# Fitting a minibinder to a Pichia Sm protein

An arginine stands out on one strand of our target, an Sm domain-containing protein from Pichia: a long, positively charged side chain beside a largely hydrophobic surface. Facing it is a helical minibinder of 94 residues.

Target: MSSGKSPVEVPKLEDEQTLNSSAAENMTLPLELIDQCIGKKVRAYLRYHQIYEGTLVGFDDLVNLVLDDVVEISSEETKKEAPIKRMLLSSRALTMIAPID

Starting binder: SALDKFILRLYQNIYEELAEVKDKALKDPIVAAAAVFLYYAKINKVLSMTNSERARRGKKKLESINKLPTHEEKIDGFLKLAKELIEYYEKAVQ

Modelled complex:
Amino acid sequence: MSSGKSPVEVPKLEDEQTLNSSAAENMTLPLELIDQCIGKKVRAYLRYHQIYEGTLVGFDDLVNLVLDDVVEISSEETKKEAPIKRMLLSSRALTMIAPID
Amino acid sequence: SALDKFILRLYQNIYEELAEVKDKALKDPIVAAAAVFLYYAKINKVLSMTNSERARRGKKKLESINKLPTHEEKIDGFLKLAKELIEYYEKAVQ
């Protein structure tokens, strides 16, 4: 006669969940907002004031981006260059991303 | 160690970048949400480079910060955590 007197719980996690909204909801909302930018024109800001504009094709959970039809808008000279058909942009270089549609 | 110096530089870069973009990002909820996602991912990636107790505690703290109710509180939490990790690794590279 042994019994499972208590349910198996993780007290630290339950205490945190009791005090706040679900962590899944908080992570889902930022991810869903970025998902809404797929297929739209975005501006990607990099270190040292490099700036690219292009169509967001996709991203991964490390926030590496694939952009299409990319123009560097950092200077007037770079704006004149022909667009790059497809660019992989490392999250290490990325400092901010903003929709521009 | 050389790894510790590399990790220190990564957290320093994260702190400097986020501090620089914080106010601009917070002006637009979509930009702020993207910044939250990006800097969570950046900090988590560096924490994943080691299997230390410090890294495990750091990941738990990162998760708690991401439960905070506003983008500003999350971003401020990321800045504070990055600074704590910088201070730790500054001592470790002695």

That arginine is R47, and the binder's first helix meets it with N13 and E17. The second helix runs across the neighbouring surface, including target I34, V63 and T95. All structures and binding outcomes here are computed, with none measured in an experiment. Each candidate is built from the best design so far and compared with it.

## 1. A34L

Should I prioritize A34L when choosing which binders to make?

Prediction: Yes, binding is expected to rise sharply.

On the binder's second helix, alanine reaches only target I34. Leucine keeps that contact and extends to target I97 and P99, probably filling hydrophobic space that a methyl group leaves empty. A34L is carried forward.

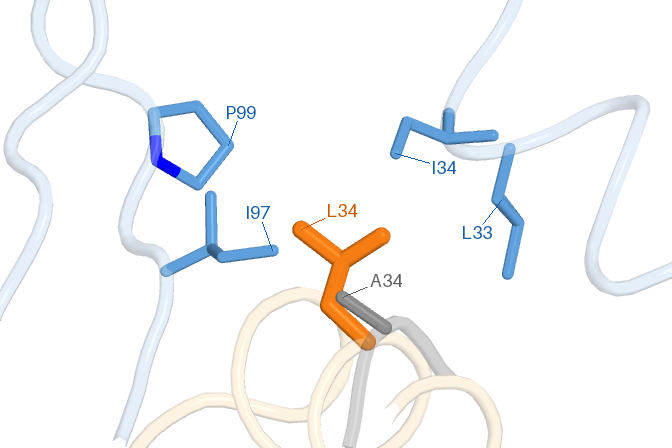
A34L beside target L33, I34, I97 and P99, with the old side chain gray, the new one orange and target residues blue. Each close-up shows one of several predicted models, with close polar atoms joined by dashes; the text follows the consensus of the predictions, so the two can differ.

## 2. L38G

Is L38G worth making?

Prediction: Probably not, as binding is predicted to fall steeply.

Binder L38, a turn further along, nestles against target V63, L94 and T95. With glycine, no reliable bound arrangement emerges. Glycine removes the hydrophobic side chain and makes a helix more flexible, and either effect could contribute.

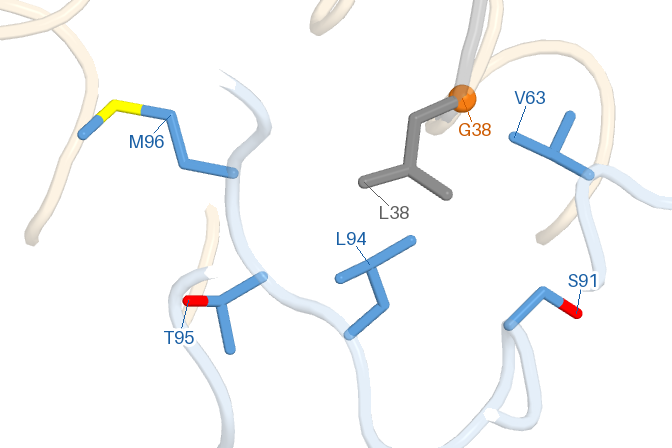
L38G overlaid on the earlier design's pose, near target V63, L94 and T95.

## 3. L34A, L38P and K42V

Are L34A, L38P and K42V together positive, negative or null for affinity?

Prediction: Strongly negative, most likely.

These replacements undo the gain at binder position 34, put a helix-breaking proline at 38, and remove the lysine that hydrogen-bonds to the backbone of target S91, R92 and L94. The binder's placement becomes uncertain, and the blame cannot be divided.

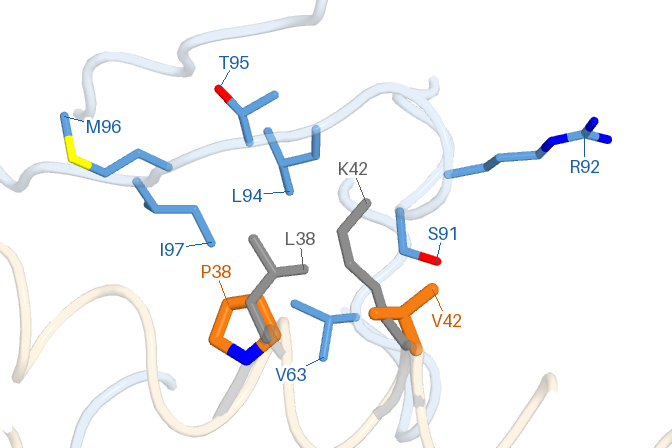
L38P and K42V overlaid on the earlier pose, near target V63, S91, R92 and L94.

## 4. A33I and L38I

Would a candidate with A33I and L38I lose its grip on the target?

Prediction: Yes, its modelled grip loosens greatly.

Binder I33 rests against target P30 and L33, where alanine only grazes L33. But I38 keeps just target L94, giving up V63 and T95. Isoleucine branches closer to the backbone than leucine and may fit this spot poorly, though the added bulk at 33 could also hurt.

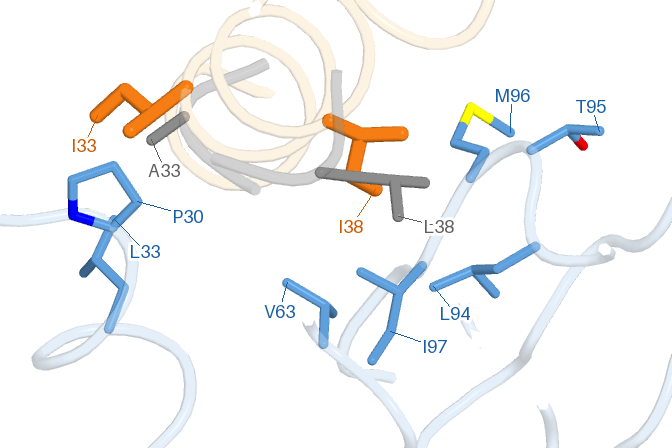
L38I and A33I with target P30, L33, V63, L94 and T95.

## 5. I30M, V31Y and Y39N

What would you anticipate from I30M, V31Y and Y39N?

Prediction: A large decline in computed binding.

In the best design so far, binder I30 touches target P99, V31 lies against M96 and A98, and Y39 hydrogen-bonds to the T95 backbone. The candidate has no dependable pose. Tyrosine may crowd position 31, while asparagine may be too short to bridge the gap at 39.

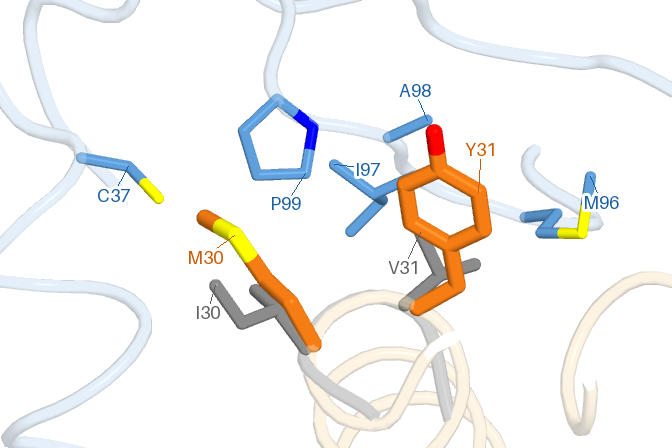
V31Y and I30M overlaid on the earlier pose, near target M96, A98 and P99.

## 6. K24H and K42R

True or false: K24H with K42R would favor binding?

Prediction: False; the pair is expected to disfavor it strongly.

Binder K24, on the first helix, leans on target Y45 and M96, while K42 bonds to the target backbone. Histidine has less reach than lysine, and arginine keeps the charge but changes the hydrogen-bonding geometry. Either might matter, but the new complex is too uncertain to say.

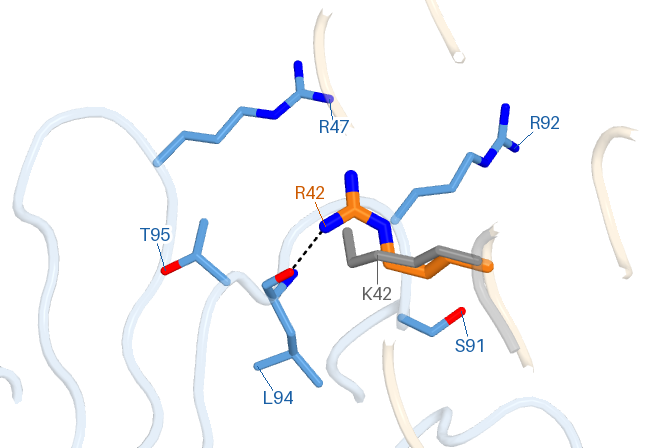
K42R with target R47, S91, R92, L94 and T95.

## 7. E17W, F37L and K42V

Should a binder with E17W, F37L and K42V be a priority?

Prediction: No, predicted binding drops a long way.

Tryptophan cannot keep binder E17's salt bridge to target R47, and valine cannot supply K42's hydrogen bonds. Leucine also replaces the ring that covers target P30, L31, I34 and V63. No convincing pose results, perhaps because several attachments are disturbed at once.

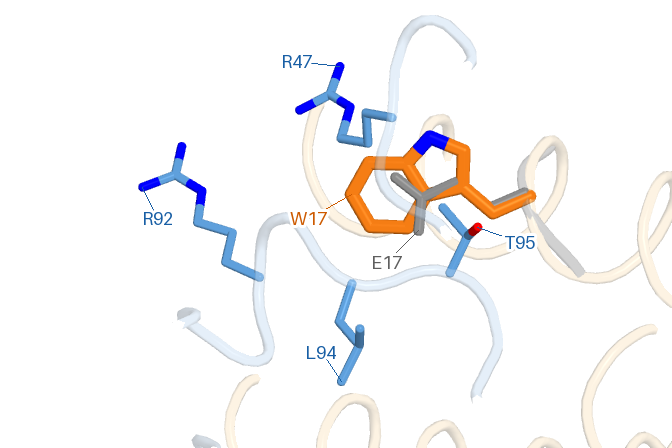
E17W overlaid on the earlier pose, near target R47, R92 and T95.

## 8. A25M and Y39S

How about A25M with Y39S: worth it?

Prediction: Probably not; a large loss of binding is predicted.

Binder A25, on the first helix, just brushes target M96, and there may be little room for methionine. Serine keeps a hydroxyl at 39 but lacks the ring that carries it to target T95. Both explanations are tentative, since the candidate cannot be placed reliably.

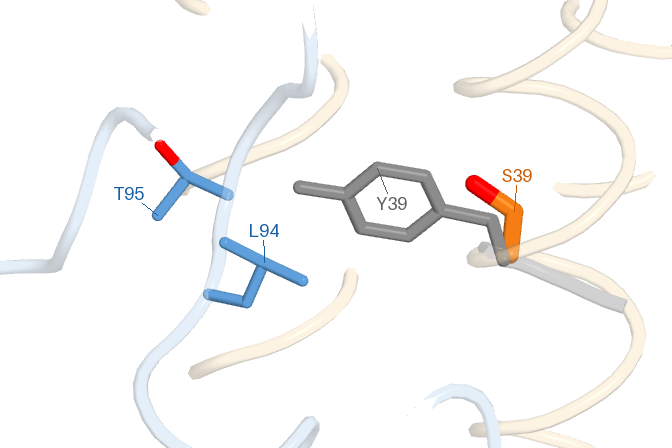
Y39S overlaid on the earlier pose, beside target L94 and T95.

## 9. L10E, E17I and Y39L

How do L10E, E17I and Y39L rate for affinity: positive, negative or null?

Prediction: Negative, most likely.

The binder adopts a different pose. E10, replacing a first-helix leucine that skims target R92, takes over the salt bridge to R47, while binder I17 settles against target Y45, T95 and M96. Leucine at 39 loses the hydrogen bond to T95 and hardly reaches that residue. The new contacts apparently fail to cover the losses.

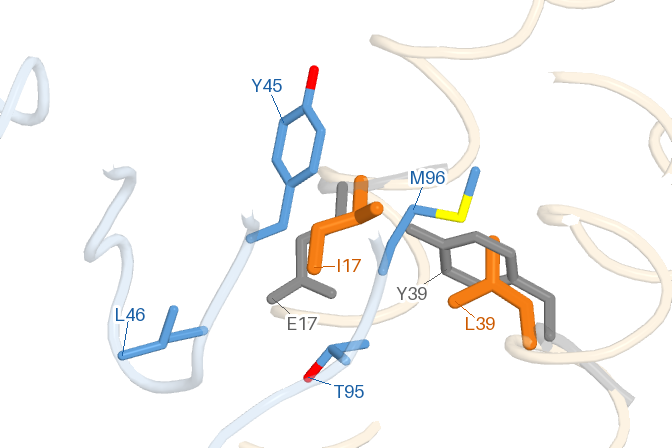
E17I and Y39L near target Y45, T95 and M96, with the old binder laid onto the new pose.

## 10. L38F

If the L38F candidate were made, would its hold on the target weaken?

Prediction: Yes, it is expected to weaken considerably.

Phenylalanine keeps leucine's partners and adds target S91 and I97. However, binder L34 loses target I97, and K42 loses its bond to the R92 backbone. The larger ring seems to gain contacts at its neighbours' expense: touching more of the target need not mean fitting it better.

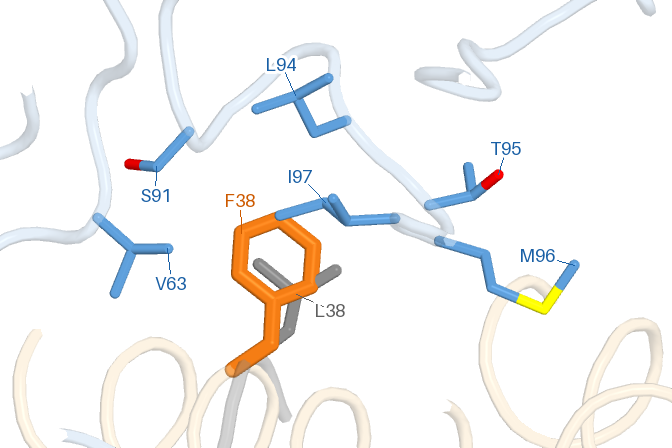
L38F among target V63, S91, L94, T95 and I97.

## 11. L38M and K42N

If you tried L38M with K42N, what would happen to binding?

Prediction: A steep decline is expected.

Methionine is hydrophobic but more flexible than the leucine lying against target V63, L94 and T95. Asparagine lacks the charge and reach that lysine brings to the target backbone. With no trustworthy pose, neither replacement can be singled out.

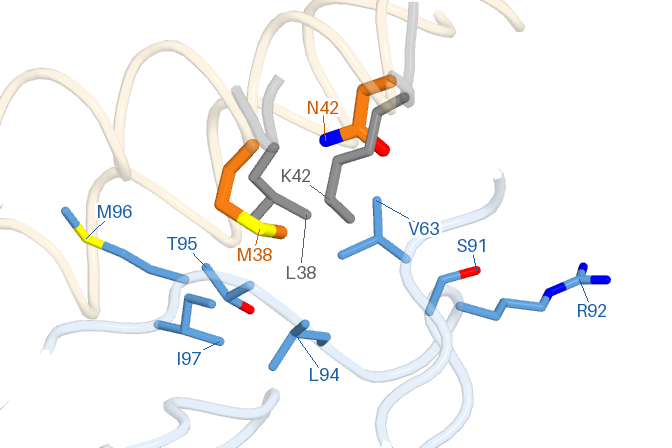
L38M and K42N with target V63, S91, R92, L94 and T95.

## 12. Y39E

True or false: Y39E would improve on the best design so far?

Prediction: False; modelled binding is far weaker.

Glutamate loses both the tyrosine's snug contact with target T95 and its hydrogen bond to that backbone. Nearby, binder K42 lets go of target S91 and R92. The tyrosine may therefore help seat this whole stretch of helix.

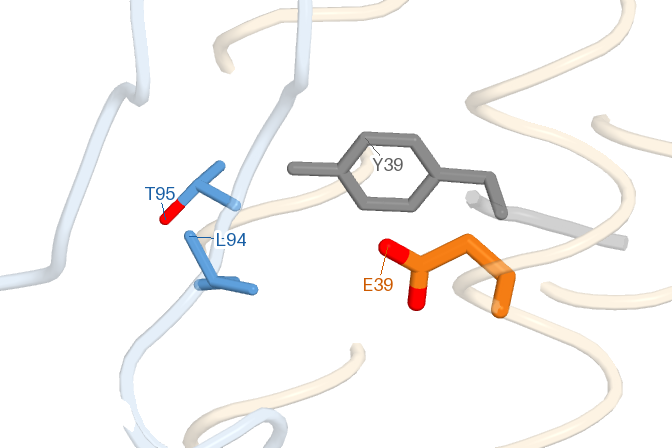
Y39E beside target L94 and T95.

## 13. E17D, F37E and A41V

Should I put E17D, F37E and A41V high on the list?

Prediction: Yes, together they raise predicted binding.

The pose shifts, with binder D17 keeping the salt bridge to target R47. E37 trades some of phenylalanine's hydrophobic contacts for hydrogen bonds to the backbone of target E32, L33 and I34. These residues begin a helix, where exposed backbone NH groups suit a carboxylate. Binder V41 reaches target L31 and V63 as well as L62.

Elsewhere, binder E16 gains a salt bridge to R47 and L34 meets target C37, although K42 loses its bond to R92. No replacement can take sole credit, and all three are carried forward.

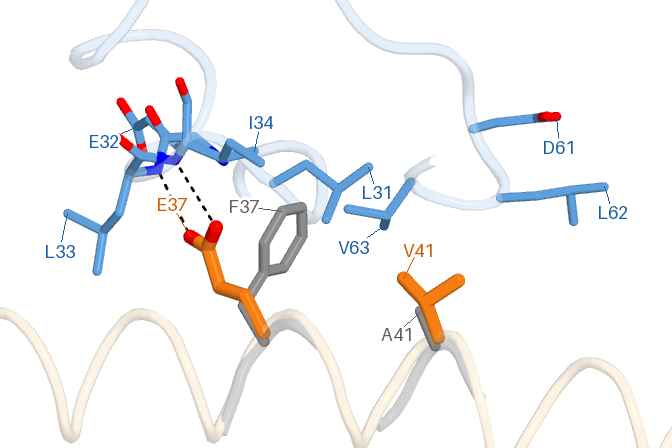
F37E and A41V near target L31, E32, L33, I34, L62 and V63, with the old binder laid onto the new pose.

## 14. K45V

Is K45V worth a try?

Prediction: Not for binding, where essentially no change is expected.

Binder K45, on the second helix, touches target L62 but sits near the like charge of R92. Valine removes that charge and most of the L62 contact, and the pose shifts. The two effects may cancel. Lysine stays.

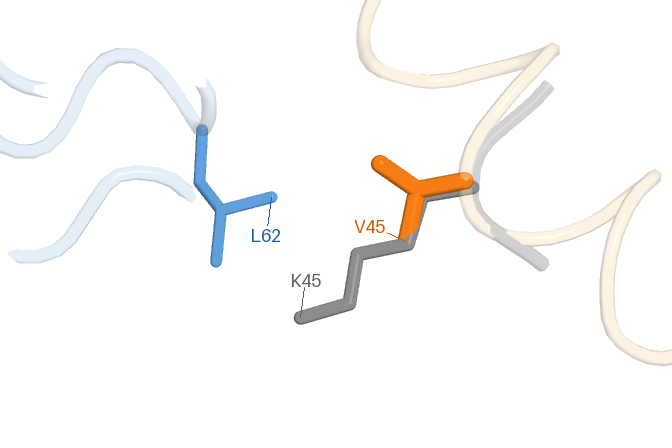
K45V beside target L62.

## 15. L68E and Y88H

Positive, negative or null for affinity: where does L68E with Y88H fall?

Prediction: Most likely negative, by a wide margin.

Binder L68, in a loop, touches target P7, and Y88, on the fourth helix, touches target L13. The candidate has no well-defined pose. These contacts lie outside the main site and do not clearly explain so large a loss; the more polar side chains might also unsettle the binder's fold.

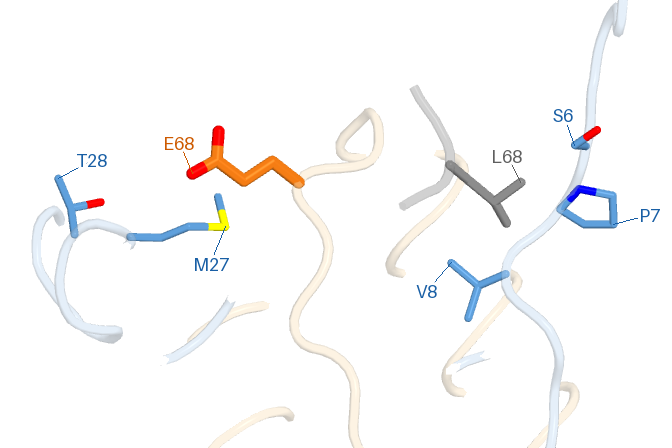
L68E overlaid on the earlier pose, near target S6, P7 and V8.

## 16. A33G and S64A

Would A33G with S64A loosen the binder's grip?

Prediction: No, its grip is predicted to tighten.

Binder position 33 only grazes target L33 before and after, and position 64, on the third helix, makes no lasting target contact either way. The pose shifts, but the contacts do not explain the gain. Both replacements are kept.

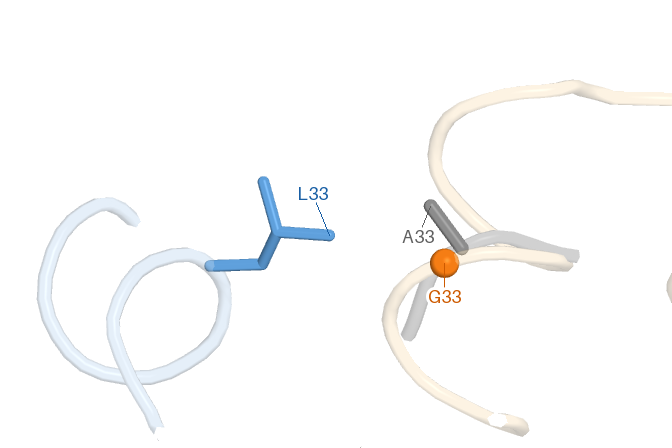
A33G beside target L33.

## What this target wants

Candidate 16 is the best overall, with predicted binding far better than the start and a confidently modelled interface. It carries E17D, A33G, A34L, F37E, A41V and S64A.

Final binder: SALDKFILRLYQNIYEDLAEVKDKALKDPIVAGLAVELYYVKINKVLSMTNSERARRGKKKLEAINKLPTHEEKIDGFLKLAKELIEYYEKAVQ

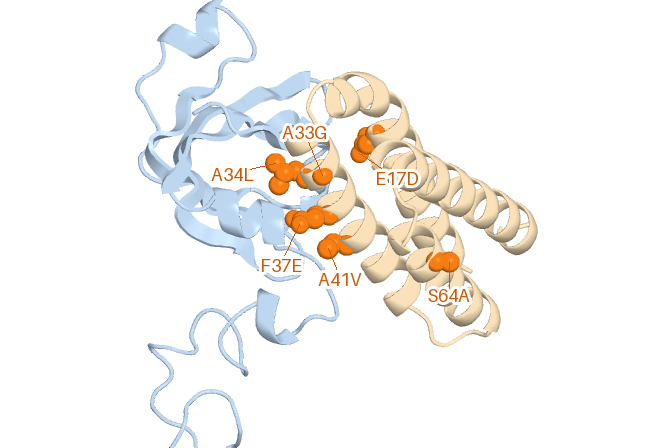
The final complex, with the target pale blue, the binder pale orange and side chains that differ from the start as orange spheres.

The predictions favor a second helix with well-fitted hydrophobic side chains. The clearest cases are leucine at binder position 34, reaching target I34, I97 and P99, and leucine at 38, against V63, L94 and T95. Binder I30, V31 and V41 extend this surface, while V21 and K24 on the first helix cover target M96.

Around that core, they favor side chains that hydrogen-bond to the target's backbone: tyrosine at 39 for T95, lysine at 42 for S91 and L94, and glutamate at 37 for the helix starting at E32. An acidic residue at binder position 17 pairs with target R47. Of these polar positions, only 39 is tested alone, so the others are less certain.

The predictions argue against stripping or enlarging the side chain at binder position 38, or giving up the tyrosine at 39. They also suggest caution with K42 and the outlying L68 and Y88, since every combination that replaces them is predicted to bind far less well.